Mutating a minibinder against a Clostridium celatum PAS domain protein

The target was a PAS domain S-box protein from Clostridium celatum.

Target sequence: MLESTNTENQNYLQYFFDISVELMAIIDINNKFKRVSKSWTDILEWNEEELLDSNWDKFIHVDEIDTIKKFIADIYIKKEIRNTKIKFKCKDEKYKWIECNIKYIESNKIFIVSGRDVTESLLIKEEKVSYEKAIEVWC

Starting minibinder sequence: MSKKSRKEAEKLLRNVEKEAEKHMEKHYKEFEKLLRQDKDFSKEEQEEILKELRELMENNFKEFMNMAEAYIYSLLQ

Every complex described here was modeled, and every binding outcome is a prediction from those models rather than a measurement.

Round 1 changed binder Glu8 to Tyr in helix 1 and Met67 to Ile in helix 2. Glu8 had only grazed target Leu2 and Glu3, and Met67 had brushed target Phe16, Ile19 and Ser121. The prediction: no real change in binding. Tyr8 hydrogen-bonded to target Asn9 and Ile67 rested on Ser121, apparently to little effect. The starting design remained the template, the best design so far and the base for new mutations.

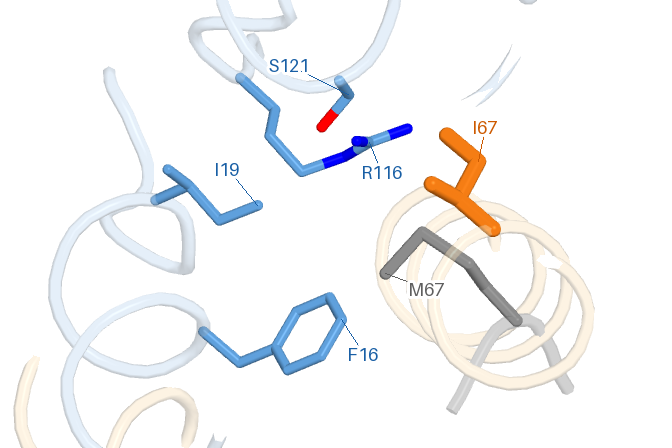
Binder Met67 to Ile near target Phe16, Ile19 and Ser121, with the old side chain gray, the new one orange and target residues blue. These views use one predicted model apiece and draw its polar contacts as dashes; the text goes by what most predictions agree on, which may be fewer bonds.

Round 2 changed Val16 to Ala, Ile49 to Met and Met57 to Leu. In helix 1, Val16 had touched target Leu13 and Phe16; in helix 2, Ile49 had touched target Ile26 and Ile110, and Met57 target Glu22 and Met24. In the model, the variant looked like a worse binder than the template and was dropped. Ala16 met target Phe17 instead, Met49 lay against target Asn108, Ile110 and Ile112, and Leu57 kept the same partners. Poorer hydrophobic fit at position 16 or 49 may have been responsible.

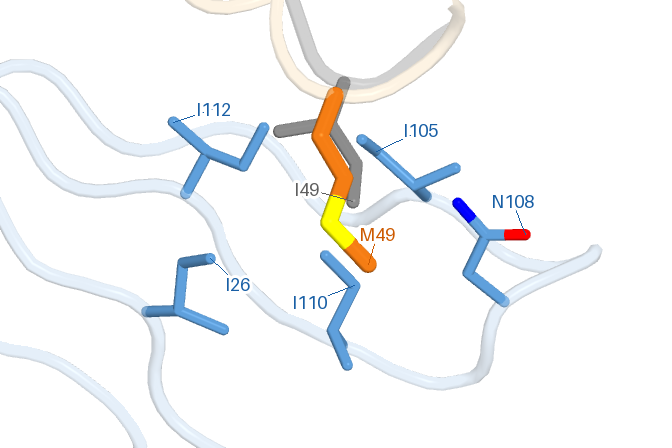
Binder Ile49 to Met near target Ile26, Asn108, Ile110 and Ile112.

Round 3 changed Phe41 to Val in the connecting loop, and Leu56 to Ala and Ala68 to Leu in helix 2. Phe41 had contacted target Ile26, Lys34 and Ile110; Leu56, target Asn101, Lys103, Ile112 and Ser114; and Ala68, target Phe16. Following these mutations, the complex showed severely impaired predicted binding, and the template was kept. The binder could not be placed reliably, so no contacts explained the result. Shrinking two hydrophobic side chains could have left cavities, while Leu68 could have caused crowding.

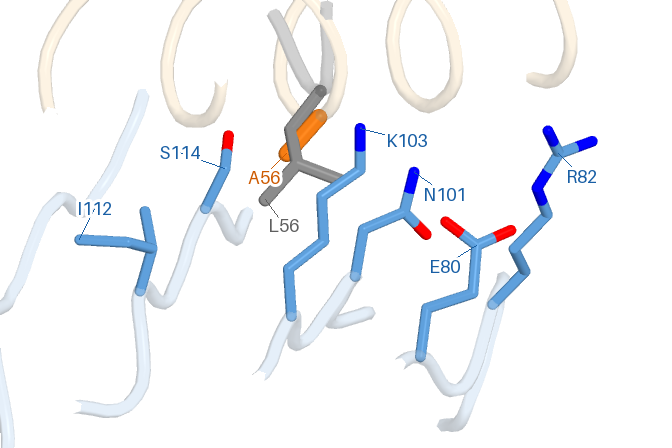
The site of binder Leu56 to Ala, with target Asn101, Lys103, Ile112 and Ser114.

Round 4 changed only His27 to Gln, in helix 1, where histidine had lain against target Val21, Glu22 and Met24. The variant showed far better predicted binding and became the template. Gln27 stayed against target Val21 and Glu22 and hydrogen-bonded to the backbone of Ser20 and Glu22, while binder Tyr71 gained contact with target Ile124. The flexible amide, both donor and acceptor, probably satisfied backbone groups at this target loop that the ring had not.

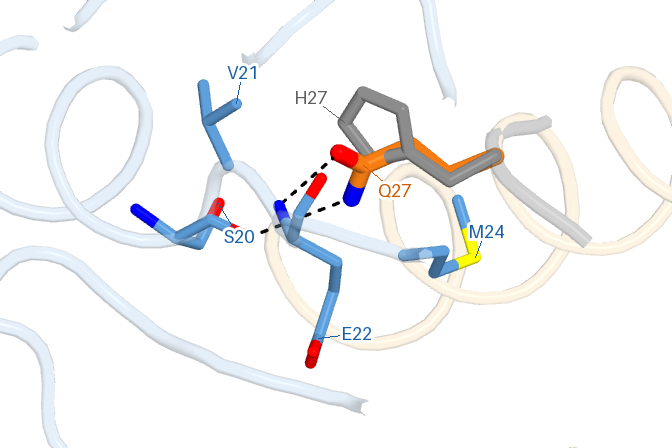
Binder His27 to Gln near target Ser20, Val21, Glu22 and Met24.

Round 5 changed Glu19 to Met in helix 1 and Asn59 to Asp in helix 2. Glu19 had touched target Leu13, and Asn59 had hydrogen-bonded to target Arg82, Asn83 and Asn101. The variant was predicted to be affinity-enhancing, and both mutations were carried forward. Met19 settled against target Phe16 and Phe17, and Asp59 formed a salt bridge with target Arg82. Either a nonpolar chain beside aromatic rings or a negative charge beside arginine could have supplied the gain.

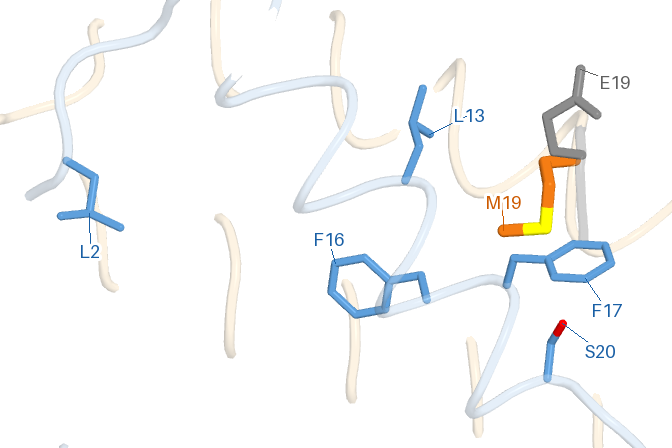
Binder Glu19 to Met near target Leu13, Phe16 and Phe17.

Round 6 changed Asn15 to Ser and Leu56 to Val. Asn15, in helix 1, had skimmed target Leu13, while Leu56 had spanned target Arg82, Asn101, Ile102, Lys103 and Ile112. The computed result: essentially no change in binding, so the template stood. Ser15 sat against target Leu13, and Val56 reached only target Lys103. The shrunken contacts at position 56 did not explain this tolerance.

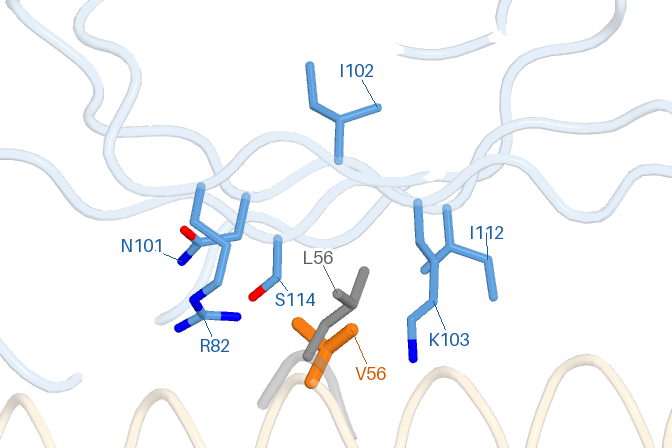
Binder Leu56 to Val near target Arg82, Asn101, Lys103 and Ile112.

Round 7 changed Met24 to Arg and Gln37 to Lys in helix 1, and Asn66 to Glu in helix 2. Of these, only binder Met24 had even a light contact, with target Glu22. The modeled variant looked like neither a better nor a worse binder than the template and was not adopted. None of the new side chains engaged the target steadily, which probably let them take on charges harmlessly.

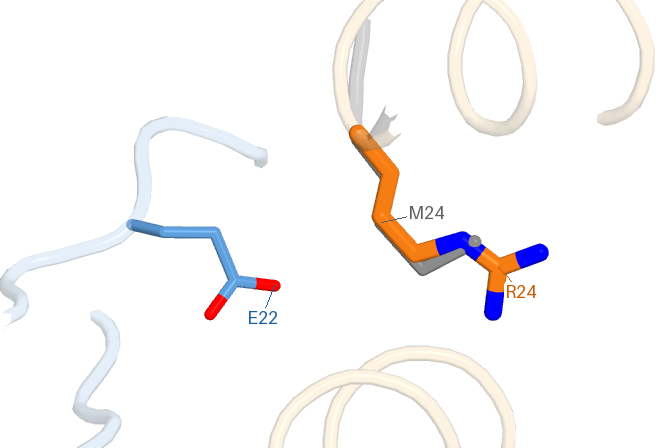
Binder Met24 to Arg, shown with target Glu22.

Round 8 changed Phe64 to Asp and Tyr71 to Phe, both in helix 2. Phe64 had nestled among target Phe16, Ile19, Ser20 and Arg116, and Tyr71 among target Tyr12, Phe16 and Ile124. Following these mutations, predicted binding was impaired, and both were discarded. Asp64 formed a salt bridge with target Arg116, Phe71 retained only target Tyr12, and binder Met19 lost target Phe16. The charge pair seemingly could not repay the lost hydrophobic packing, though either mutation might have been at fault.

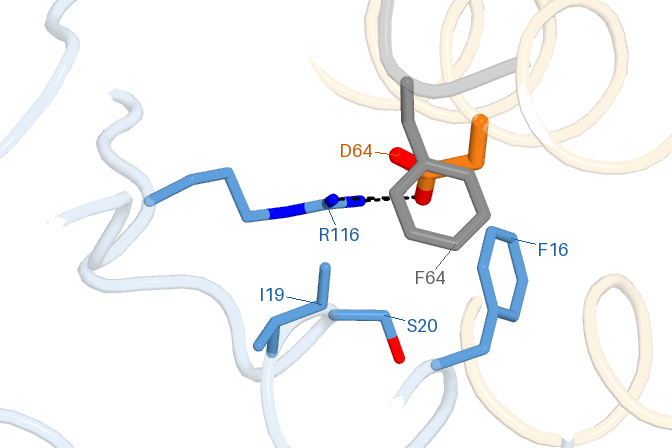
Binder Phe64 to Asp near target Phe16, Ile19, Ser20 and Arg116.

Round 9 changed Gln27 to Arg and Leu34 to Tyr in helix 1, and Glu55 to Tyr in helix 2. Gln27 had bonded to the target backbone, Leu34 had grazed target Val36, and Glu55 had paired with target Lys103. The variant showed poorer predicted binding and was set aside. Arg27 touched only target Val21, Tyr34 leaned on target Arg35, and Tyr55 hydrogen-bonded to target Arg82. Losing the backbone hydrogen bonds was a likely cause given round 4, though the missing salt bridge may have contributed.

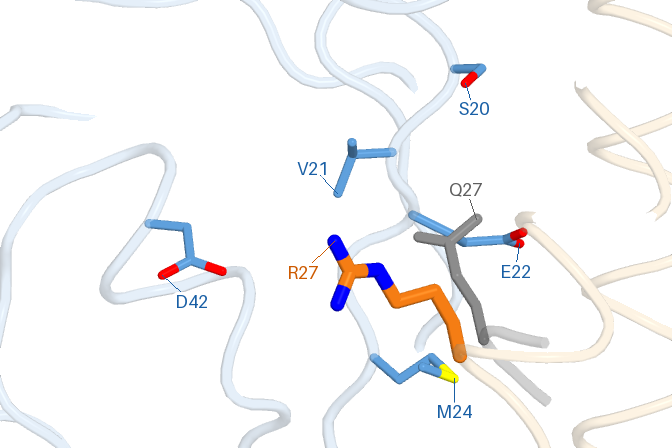
Binder Gln27 to Arg near target Ser20, Val21 and Glu22.

Round 10 changed Val16 to Gly and, near the end of helix 2, Leu75 to Trp. Val16 had touched target Leu13 and Phe16, and Leu75 target Tyr12. The prediction classed the variant as affinity-lowering, leaving the template in place. Gly16 only brushed target Phe17, Trp75 met target Asn9, and binder Leu12, Met19 and His23 lost aromatic partners, although new contacts formed along helix 2. As in round 2, trimming Val16 may have loosened helix 1 packing, but neither round tested this alone.

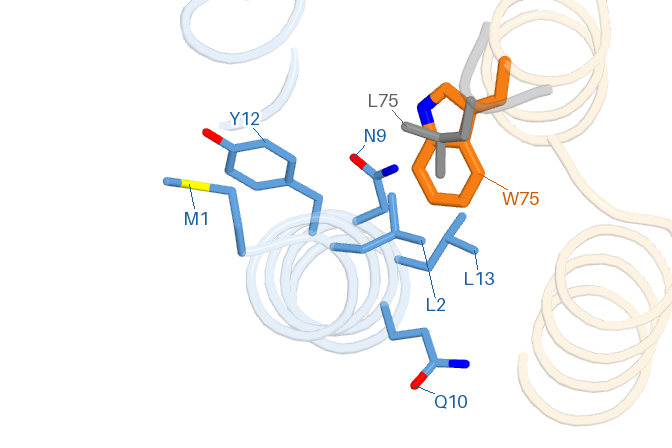
Binder Leu75 to Trp near target Asn9, Tyr12 and Leu13.

Round 11 changed Glu45 to Ser, early in helix 2, and Phe64 to Trp. Glu45 had touched target Asn108, and Phe64 target Phe16, Ile19, Ser20 and Arg116. The prediction: a worse binder, which was not kept. Ser45 hydrogen-bonded to target Asn108, and Trp64 retained the old partners while bonding to the backbone of target Phe16. However, binder Leu12 and Met19 lost packing, and Gln27 lost its bond to target Ser20. The larger ring may have nudged helix 1 out of place.

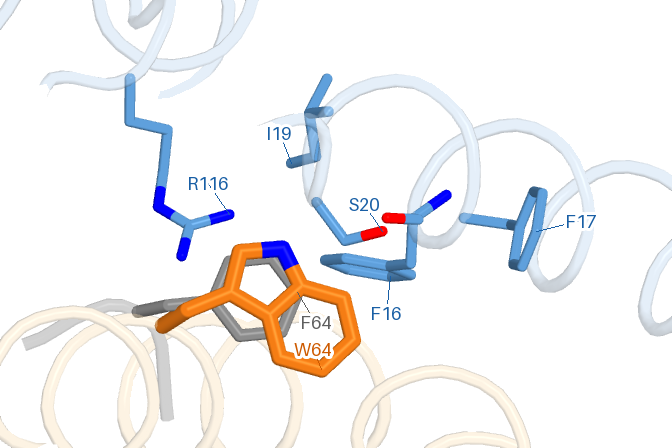
Binder Phe64 to Trp near target Phe16, Ile19, Ser20 and Arg116.

Round 12 changed Leu76 to Phe in the binder's tail, where leucine had made no lasting target contact. The variant looked neither stronger nor weaker than the template in predicted binding and was passed over. Phe76 also found no steady partner, suggesting that bulk here had nothing to bury. Binder Tyr71 lost target Tyr12 and Ile124 without evident cost.

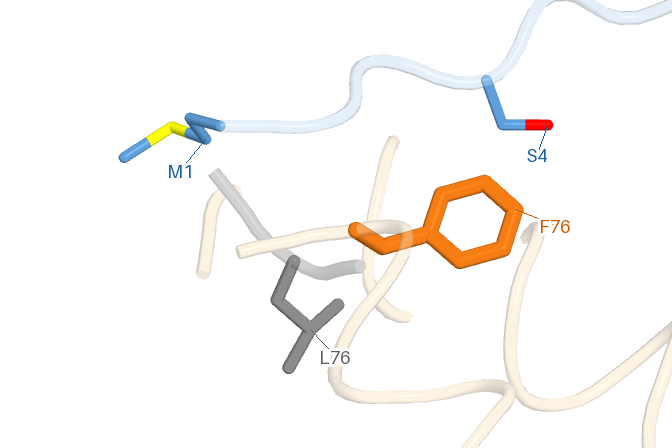
Binder Leu76 to Phe, shown with target Met1 and Ser4.

Round 13 changed Lys3 to Arg and Glu52 to Asp. Lys3, in the binder's opening loop, had no stable target partner, while Glu52 in helix 2 had touched target Ile105 and formed a salt bridge with Lys103. Following these mutations, the complex showed about the same computed binding, and the template stayed. Arg3 remained free and Asp52 preserved those contacts, so the charge probably worked at either length.

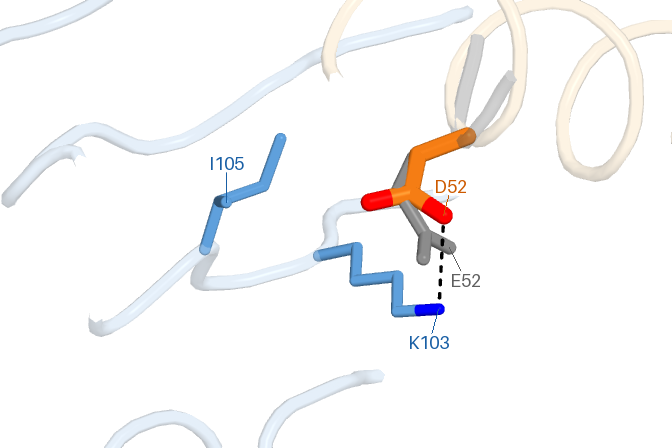
Binder Glu52 to Asp near target Lys103 and Ile105.

Round 14 changed Lys4 to Ala in the opening loop and His23 to Phe in helix 1. Lys4 had skimmed target Met1 and Glu3, while His23 had touched target Phe17 and Val21 and hydrogen-bonded to Ser20. The variant showed poorer modeled binding and was dropped. Ala4 made no steady contact, and Phe23 lay against the same target residues without the hydrogen bond. Covering the serine hydroxyl with a ring unable to bond to it was the likelier cause.

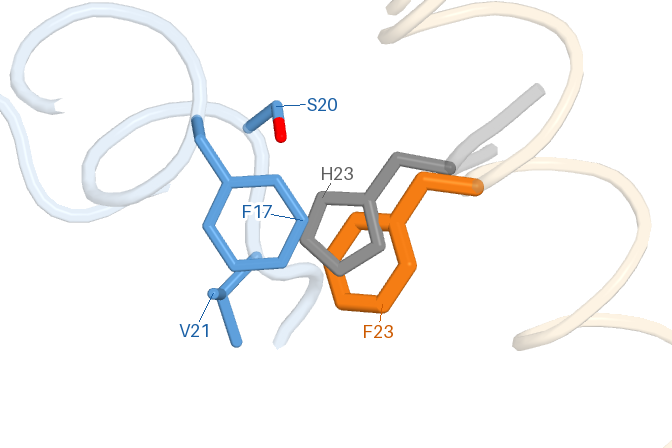
Binder His23 to Phe near target Phe17, Ser20 and Val21.

Round 15 changed the peripheral Lys4 to Glu and, in helix 2, Asn60 to Ser. Asn60 had hydrogen-bonded to target Glu22, Ser114 and Arg116. The variant was predicted to be affinity-preserving and did not replace the template. Glu4 had no regular target partner, and Ser60 bonded only to target Glu22, suggesting that the rest of the asparagine's network added little.

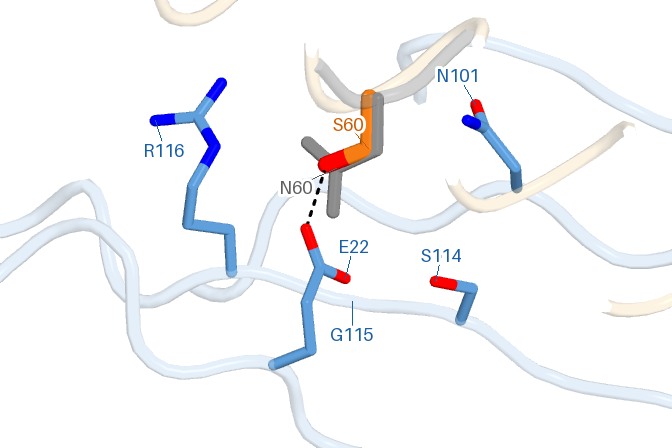
Binder Asn60 to Ser near target Glu22, Ser114 and Arg116.

Round 16 changed Glu45 to Asp, Asn60 to Ser and Met67 to Phe. Glu45 had touched target Asn108, Asn60 had held the network just described, and Met67 had rested on target Phe16 and Ile19. The prediction: a better binder, so all three mutations entered the template. Asp45 kept target Asn108, Ser60 kept target Glu22, and Phe67 added target Tyr15 and Ser121 to the methionine's partners. Broader packing by the ring was the most plausible source of the gain, although it was never tested alone.

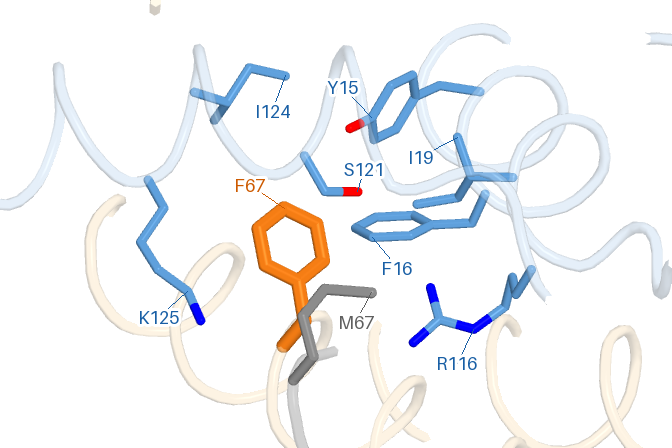
Binder Met67 to Phe near target Tyr15, Phe16, Ile19 and Ser121.

Round 17 changed Glu8 to Gln and Phe67 to Tyr. Binder Glu8 had no persistent target contact, while Phe67 had covered target Tyr15, Phe16, Ile19 and Ser121. In the model, the variant looked like neither a better nor a worse binder than the template, which was retained. Gln8 grazed target Leu2 and Glu3, and Tyr67 kept the ring's contacts while hydrogen-bonding to target Tyr15. That bond perhaps only repaid the cost of taking the hydroxyl out of water.

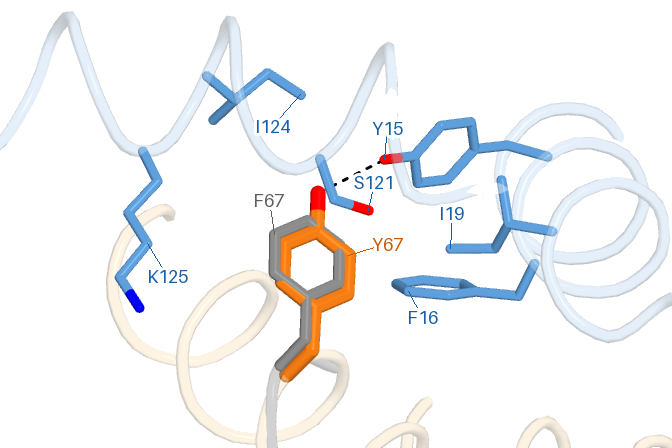
Binder Phe67 to Tyr near target Tyr15, Phe16, Ile19 and Ser121.

The best design overall came from round 16 and was predicted to bind far better than the start. It carried Glu19 to Met, His27 to Gln, Glu45 to Asp, Asn59 to Asp, Asn60 to Ser and Met67 to Phe.

Final sequence: MSKKSRKEAEKLLRNVEKMAEKHMEKQYKEFEKLLRQDKDFSKEDQEEILKELRELMEDSFKEFMNFAEAYIYSLLQ

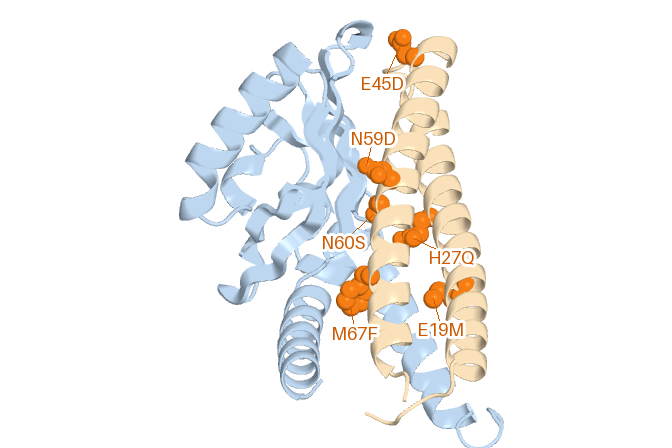
The whole final complex, with the target pale blue, the binder pale orange and side chains that differ from the start as orange spheres.

Against this target, the predictions favored hydrogen-bonding partners for target Ser20 through Glu22. Binder Gln27 had the clearest support, with His23 beside it and either Asn or Ser at position 60. Around target Phe16 they favored close hydrophobic cover from binder Val16, Met19, Phe64 and Tyr71, with Phe or Tyr at 67. On the target's strands, the best model placed nonpolar binder Phe31, Phe41, Ile49, Leu53 and Leu56 over target Met24, Ile26, Ile110 and Ile112. Acidic side chains flanked this patch, with binder positions 52, 55 and 59 facing target Lys103 and Arg82, and positions 38 and 40 facing target Arg35.

The predictions disfavored variants that shrank binder Val16, put Phe at 23 or Arg at 27, or replaced Phe64 with Asp or Trp, and above all the variant that trimmed Phe41 and Leu56 while enlarging Ala68. Each of these mutations came with others, so individual blame remains an inference. New hydrogen bonds or salt bridges did not appear worth disturbing the existing hydrophobic fit, and changes outside the interface brought no predicted benefit.